Mutations at the interface between a nanobody and molybdopterin-guanine dinucleotide biosynthesis protein B

Target, molybdopterin-guanine dinucleotide biosynthesis protein B from Aquificota: MDIPVICIVGAHNSGKTTFITKLISLLKSEGYKITAVKHDPKGKAVTDTPGKDSFKMYQAGADQVILASPDKITSYIRPEKNYTPEYIIENLIVGDPDLIILEGFKWFDGIDKYEVIRKEEKRDLLLKDSPDLKGVITDYYGFNPSFDINDPVQFMEYLKREYLR

Starting binder, a nanobody (VHH): QWQLVESGGGLVQAGGSLRLSCTASGFTFSEYFNGWYRQTAGNEREWVAFITLRGSTYYADSVKGRFTISRDNAKNTVYLQMNSLKPEDTAVYYCATSNLRRYRGKSWGQGTPVTVSS

Backbone model:
């Protein structure tokens, strides 16, 4: 296997998830297989509901619970305390995707990163000092290279040139 | 050919120290993530320590404060300094590399056995 990996990072309200969602839809429409990994470092995501069978099985101490539904398979896994993106890619991805998109993991060096920032956020780049920052997805200019946050086709065509087969 | 060769294992008393080395030939560590893993008989390999391209380090809870991973890019070598060794550290220790810009799986060394006697 030979799979390109990128990070897309940004502040909570930067619009990075909206951008990633549109990007995935475009890549899928062109026939690419995509794996997305979202980092939830504060544990705020709601992924199961108390009282459901899967929740009860996990609370009882199961090391893994798999909910097999017609349209989606969900896996709940007890992680190692200090897992890395490498652990996730090595152990948890399914099949041979054409691209892995990590949303977050900004602190993990050595993976190409693209920061989403909007002019209205009135902040400096989170990754201003990072050698991993390879481009900025934004609604204003002054960055090189930069990609229009409102035109994900631009960034998709860049990915096709630089990463995809 | 691409090879990873571990050395430095052996028999040591509890409380003692060992320094493991992993040397690459045929490729350059500075372009790869590096890690140490260990395996006891009948169990899966357990992650021990990890060093990124630019030298950030991560450790399993069981070895934090006792083990130190480091890399010397000029010698194409990764080290695991193991201090305050315990009998439960007894295992075969493996060096591994991967590239997370383009993931192609992990490359492994042959392993170096470490035995810690009580």
């Amino acid at each position: 296997m030979d799979i390109p990996v990128i990070c897309i990072v940004g502040a909570h309200n930067s619009g990075k998830t909206t951008f990633i969602t549109k990007l995935i839809s475009l890549l899928k429409s062109e026939g690419y297989k995509i794996t997305a990994v979202k980092h939830d470092p504060k544990g705020k995501a709601v992924t199961d509901t108390p009282g459901k069978d899967s929740f009860k099985m996990y609370q009882a101490g199961a090391d893994q619970v798999i909910l097999a539904s017609p349209d989606k398979i969900t896996s709940y896994i007890r992680p190692e305390k200090n897992y890395t993106p490498e652990y996730i890619i090595e152990n948890l991805i399914v099949g041979d995707p054409d691209l892995i998109i990590l949303e977050g993991f900004k602190w993990f060096d050595g993976i190409d990163k693209y920061e989403v920032i909007r002019k209205e956020e009135k902040r400096d780049l989170l990754l201003k000092d990072s050698p991993d920052l390879k481009g900025v997805i934004t609604d204003y200019y002054g960055f090189n290279p930069s990609f229009d946050i409102n035109d994900p086709v631009q960034f998709m065509e860049y990915l096709k040139r630089e990463y995809l087969r | 050919q691409w090879q990873l060769v571990e050395s430095g294992g052996g028999l040591v008393q509890a409380g003692g120290s060992l320094r493991l080395s992993c040397t690459a030939s045929g490729f350059t560590f500075s372009e790869y993530f590096n890690g140490w893993y260990r395996q006891t008989a009948g169990n899966e390999r357990e992650w021990v320590a990890f060093i990124t391209l630019r030298g950030s380090t991560y450790y399993a809870d069981s070895v934090k404060g006792r083990f130190t991973i480091s890399r010397d890019n000029a010698k194409n070598t990764v080290y695991l300094q193991m201090n305050s060794l315990k009998p439960e550290d007894t295992a075969v220790y493996y060096c591994a590399t991967s590239n997370l810009r383009r993931y192609r799986g992990k490359s492994w060394g042959q392993g170096t056995p470490v035995t810690v006697s009580s």

The site spans the target's N-terminal residues M1 to V5, a loop and helix from K81 to E90, and the loop from F108 to D112, with P131, D132 and Y163 nearby. It mixes acidic and hydrophobic side chains. Numbering is sequential along each chain and follows no antibody scheme. All structures and binding effects described here are computed predictions, not experimental measurements.

The starting binder serves as the current lead. The first design combines L to I at position 100 with R to Y at position 101, both in CDR3. L100 rests against target E86, F108 and I111, while R101 touches target D112 and pairs its backbone with that of target V5. In complex with the target, the variant is predicted to have much lower affinity. It cannot be placed reliably, and the effects of the two mutations cannot be separated here.

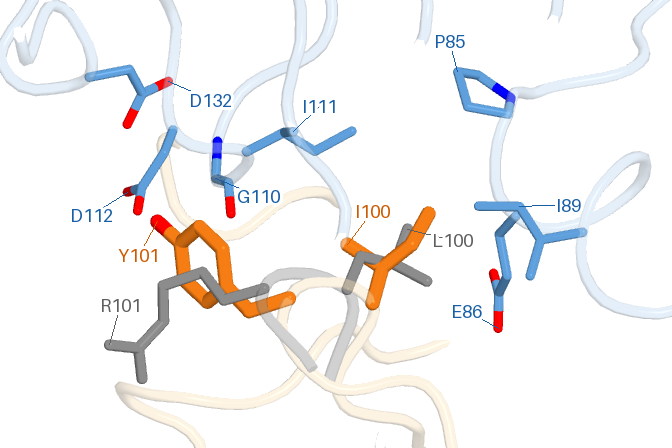
L to I at position 100 and R to Y at position 101 near target E86, I111 and D112, with old side chains gray, new ones orange and target residues blue. The close-ups each come from a single predicted structure, whose polar contacts are dashed; some don't hold up in repeat predictions, and the text doesn't count them.

The next design changes R to K at position 102. R102 forms a salt bridge with target D2, lies against target P4 and hydrogen bonds to the backbone of target Y163. With this mutation applied, predicted binding is reduced. No dependable pose emerges. Lysine keeps the charge, so arginine's longer reach and forked hydrogen-bonding group probably matter.

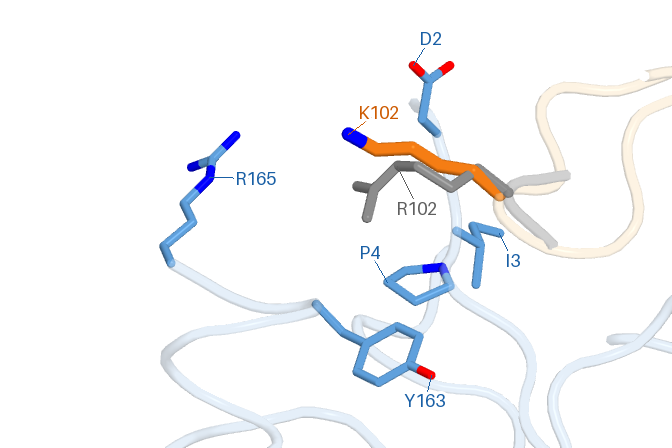
R to K at position 102, with target D2, P4 and Y163.

Another design pairs F to L at position 33 with K to E at position 106. F33, in CDR1, covers target F108, D109 and G110; K106, in CDR3, forms a salt bridge with target E86 and touches target E90. The model expects binding to fall sharply. The pose is uncertain. Repulsion between the new glutamate and the acidic helix is a plausible cause, although the leucine may contribute.

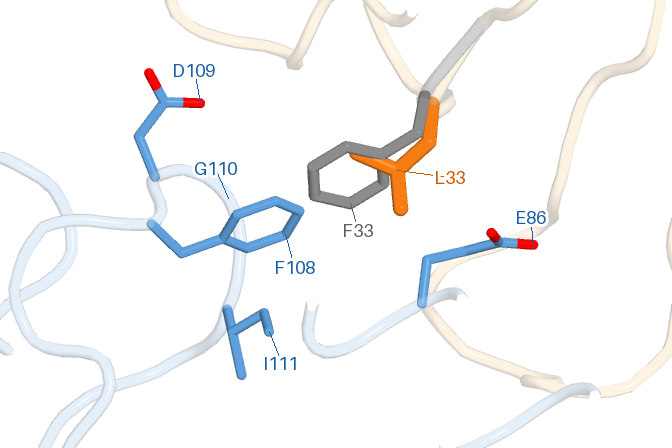
F to L at position 33, laid onto the earlier design's pose, with target F108, D109 and G110.

In CDR2, Y to F at position 59 removes the hydroxyl from a residue that only grazes target N82. The change is predicted to be affinity-neutral and is not retained. F59 hydrogen bonds to target N82 through its backbone, which suggests little need for the hydroxyl.

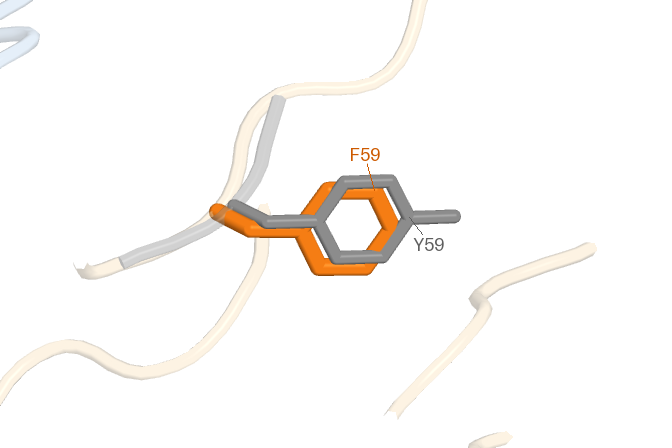
Y to F at position 59, with no target residue close enough to draw.

The mutation R to K at position 101 alters the residue that touches target D112 and pairs with the backbone of target V5. With lysine in place, modelled binding is maintained, and the current lead stands. The backbone bond persists while the D112 contact drops away, so that packing appears dispensable, at least when the positive charge remains.

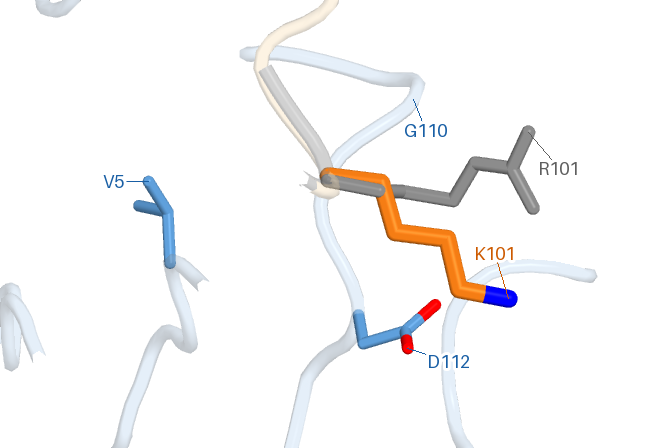
R to K at position 101, with target V5, G110 and D112.

The following design makes F to I at position 33, replacing the ring that lies over target F108, D109 and G110. The model expects binding to hold, and the current lead keeps F33. I33 loses those loop contacts and merely brushes target E86, implying that the phenyl ring brings little net benefit.

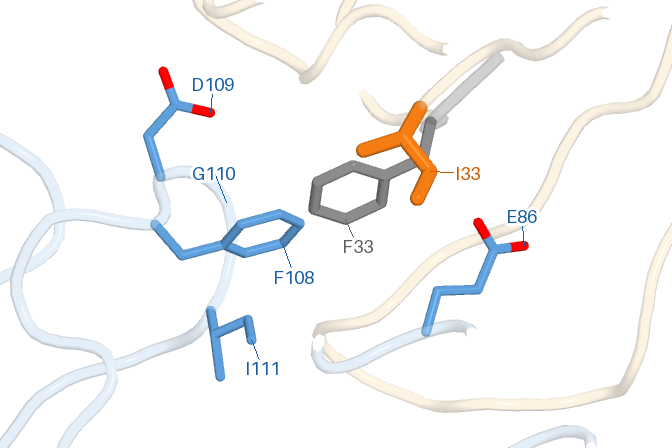
F to I at position 33, with target E86 and F108 to I111.

Next, L to I at position 100 is made alone, where leucine meets target E86, F108 and I111. This is predicted to be an affinity-reducing change, and the binder has no reliable placement. The residues are isomers, so shape is the likely issue: branching next to the backbone may fit this patch poorly.

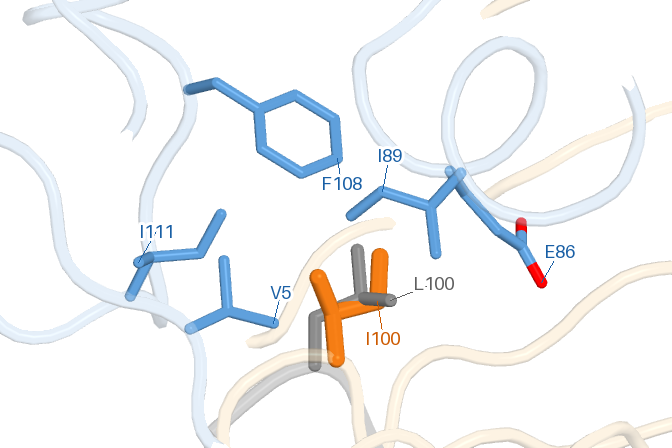
L to I at position 100, with target E86, F108 and I111.

In CDR3, S to T at position 98 adds a methyl group to a residue in marginal contact with target E86. With threonine present, computed binding is reduced. The new contacts are unresolved, but there may be little room for a larger side chain.

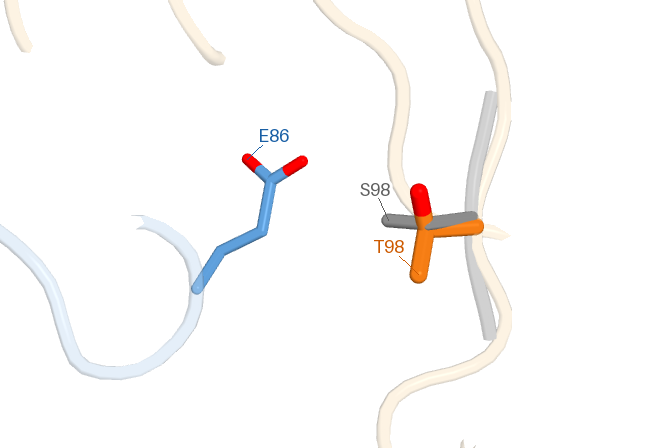
S to T at position 98, with target E86.

The mutation F to H at position 33 exchanges the phenyl ring on target F108, D109 and G110 for a smaller, polar ring. The model expects binding to rise, and this design becomes the current lead. H33 retains only the packing against target G110, so contacts alone do not explain the gain. A polar ring may better suit the loop's backbone and acidic surroundings.

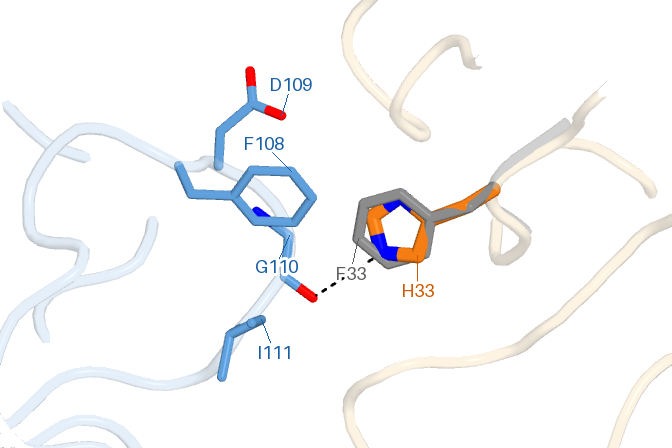
F to H at position 33, with target F108, D109 and G110.

With H33 carried forward, S to R at position 98 replaces the small residue at the edge of target E86. The variant is predicted to lose a great deal of affinity and has no trustworthy pose. Although arginine could complement the acidic helix, this result and the threonine result both suggest that space is limiting.

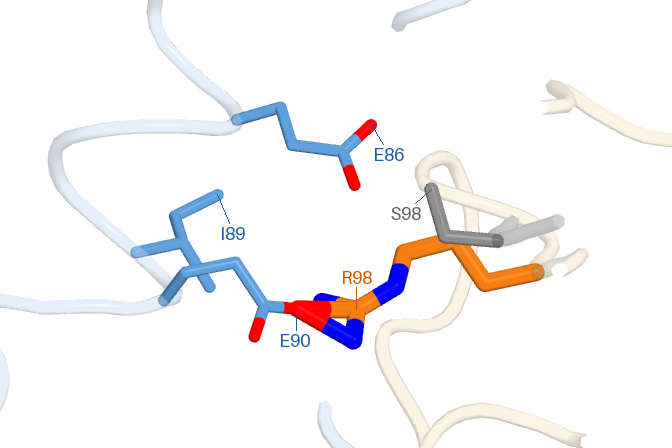
S to R at position 98, with target E86, I89 and E90.

The next design changes R to M at position 101. In the current lead, R101 pairs with the backbone of target V5, forms a salt bridge with target D112 and sits near the like charge of target K134. With methionine substituted, predicted binding is greatly reduced. M101 keeps the backbone bond and still touches D112, but loses the salt bridge. Given the earlier tolerance of lysine, positive charge seems to be what counts.

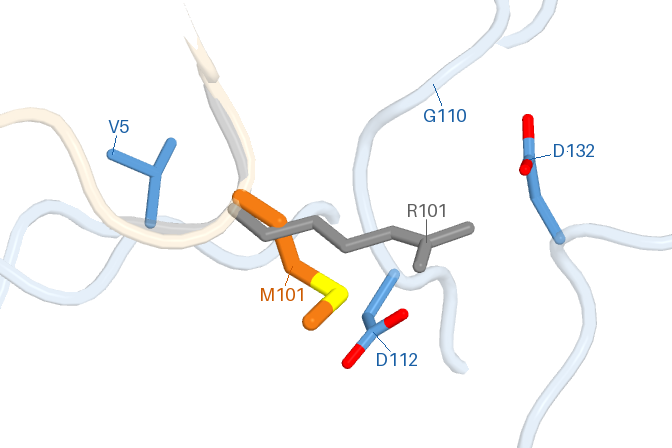
R to M at position 101, with target V5, D112 and D132.

In CDR1, E to D at position 31 accompanies H to Y at position 33. E31 has no persistent target contact, and H33 rests on target G110. For this pair, the model expects binding to fall. D31 likewise makes no steady contact, whereas Y33 touches target F108 and G110 and hydrogen bonds to the backbone of target D109 and G110. These added contacts do not account for the loss, and neither mutation is isolated.

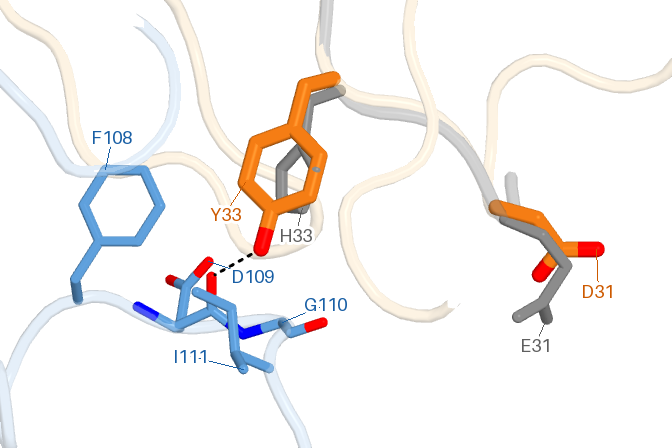
E to D at position 31 and H to Y at position 33, with target F108 to I111.

In CDR2, F to Y at position 50 accompanies Y to K at position 59. F50 lies against target E86 and F108, and Y59 in the current lead bonds to target N82 through its backbone. Together the mutations are predicted to be strongly affinity-enhancing, and both enter the current lead. Y50 keeps the ring contacts, reaches target T84 and hydrogen bonds to E86, which binder Y103 now also touches. K59 preserves the backbone bond. The new hydroxyl is a plausible source of the gain, although lysine may also help near an acidic surface.

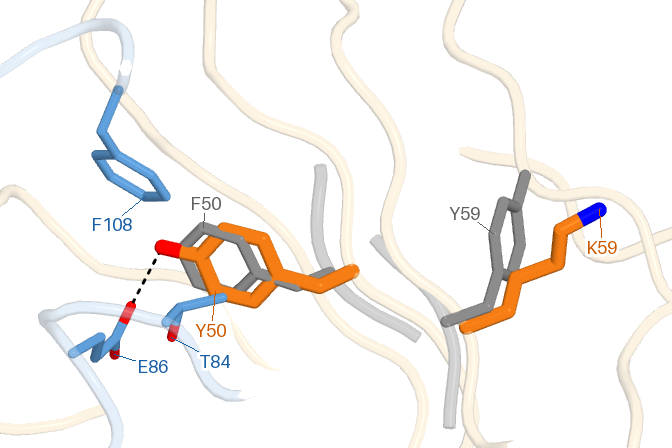
F to Y at position 50 and Y to K at position 59, with target T84, E86 and F108.

The mutation R to K at position 104 alters a CDR3 residue that lies against target D2 and forms a salt bridge with it. With this change applied, binding is expected to be maintained, and the current lead keeps R104. K104 touches D2 without the salt bridge, suggesting that this particular bridge adds little.

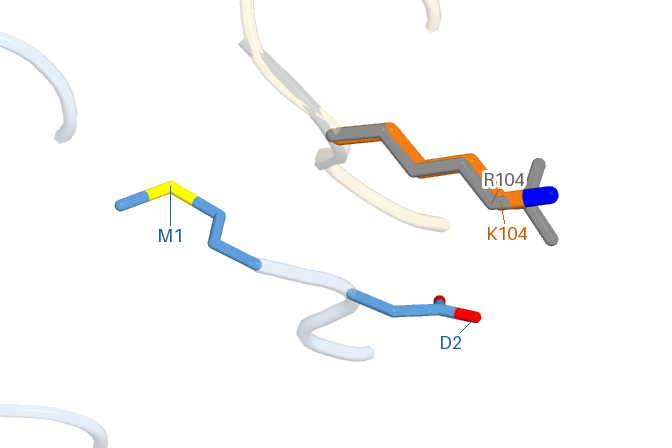
R to K at position 104, with target M1 and D2.

Another design makes R to S at position 54 in CDR2. R54 touches target P131 and forms salt bridges with target D109 and D132. The model expects binding to fall steeply. S54 hydrogen bonds to D109 through both backbone and side chain, and binder H33 gains contacts with target F108 and the D109 backbone. These apparently cannot replace a long, positive side chain spanning both aspartates.

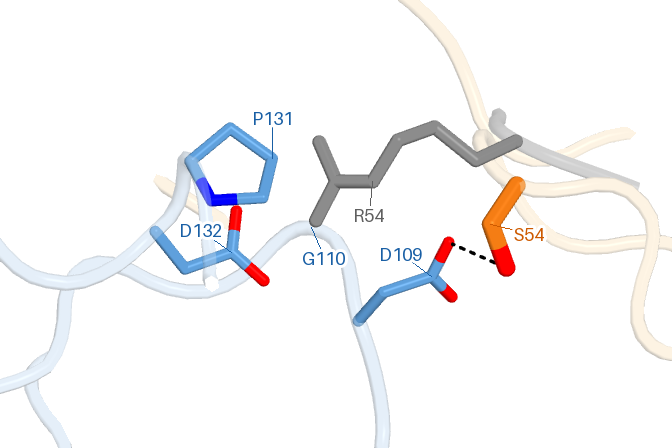
R to S at position 54, with target D109, P131 and D132.

The following design combines H to N at position 33 with Y to F at position 50. H33 touches target G110, while Y50 contacts target T84 and F108 and hydrogen bonds to target E86. The combination is predicted to be strongly affinity-reducing. N33 leaves G110 and only skims E86. F50 loses the hydrogen bond and the T84 contact, and binder Y103 no longer touches E86. Since binder K59 is still present, the result fits a role for the Y50 hydroxyl, but asparagine may share responsibility.

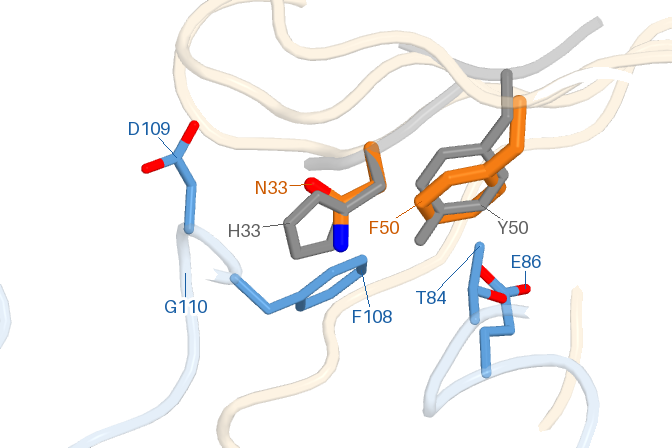
H to N at position 33 and Y to F at position 50, with target T84, E86, F108 and G110.

In CDR3, Y to D at position 103 replaces a residue that nestles against target M1, E86 and I89 and pairs its backbone with that of target I3. With aspartate in place, modelled binding is greatly reduced, and no pose can be assigned with confidence. The mutation probably removes useful packing while bringing negative charge toward target E86 and E90.

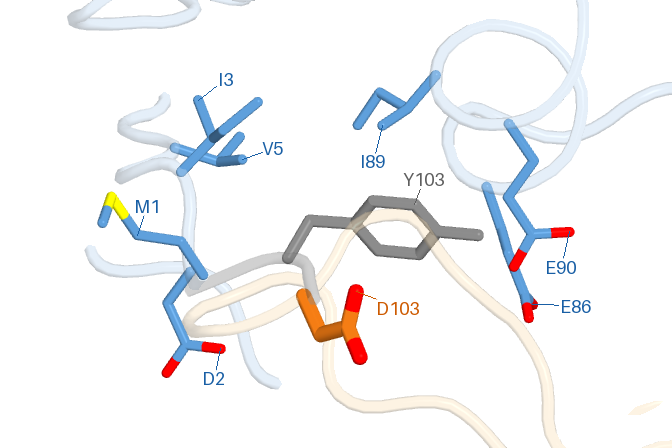
Y to D at position 103, with target M1, I3, E86, I89 and E90.

The best design overall carries F to H at position 33, F to Y at position 50 and Y to K at position 59. It is predicted to bind much better than the starting nanobody, and its interface is modelled with confidence.

Final binder: QWQLVESGGGLVQAGGSLRLSCTASGFTFSEYHNGWYRQTAGNEREWVAYITLRGSTYKADSVKGRFTISRDNAKNTVYLQMNSLKPEDTAVYYCATSNLRRYRGKSWGQGTPVTVSS

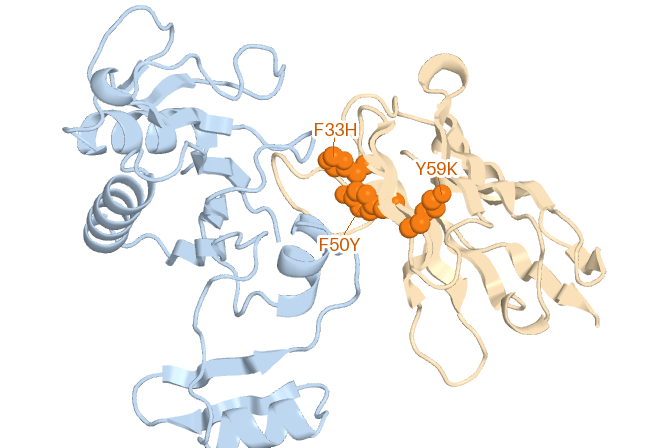
The whole final complex, with the target pale blue, the binder pale orange and side chains that differ from the start as orange spheres.

The predictions favor a binder that meets this target's acidic residues with well-placed positive charges. They favor arginine at binder position 54, spanning target D109 and D132, and at position 102, beside target D2. Arginine or lysine serves at positions 101 and 104. Binder K106 pairs with target E86 and E90, although its contribution is not isolated. The modelled packing relies on leucine at position 100 and tyrosine at position 103, alongside CDR3 backbone bonds to target I3 and V5. Histidine is preferred at position 33, the small serine at position 98, and tyrosine at position 50, where it hydrogen bonds to target E86, though that gain is seen only together with binder K59.

The predictions disfavor extra bulk at position 98, isoleucine at position 100, lysine at position 102, loss of charge at positions 54 and 101, and acidic side chains facing the target's E86 to E90 helix.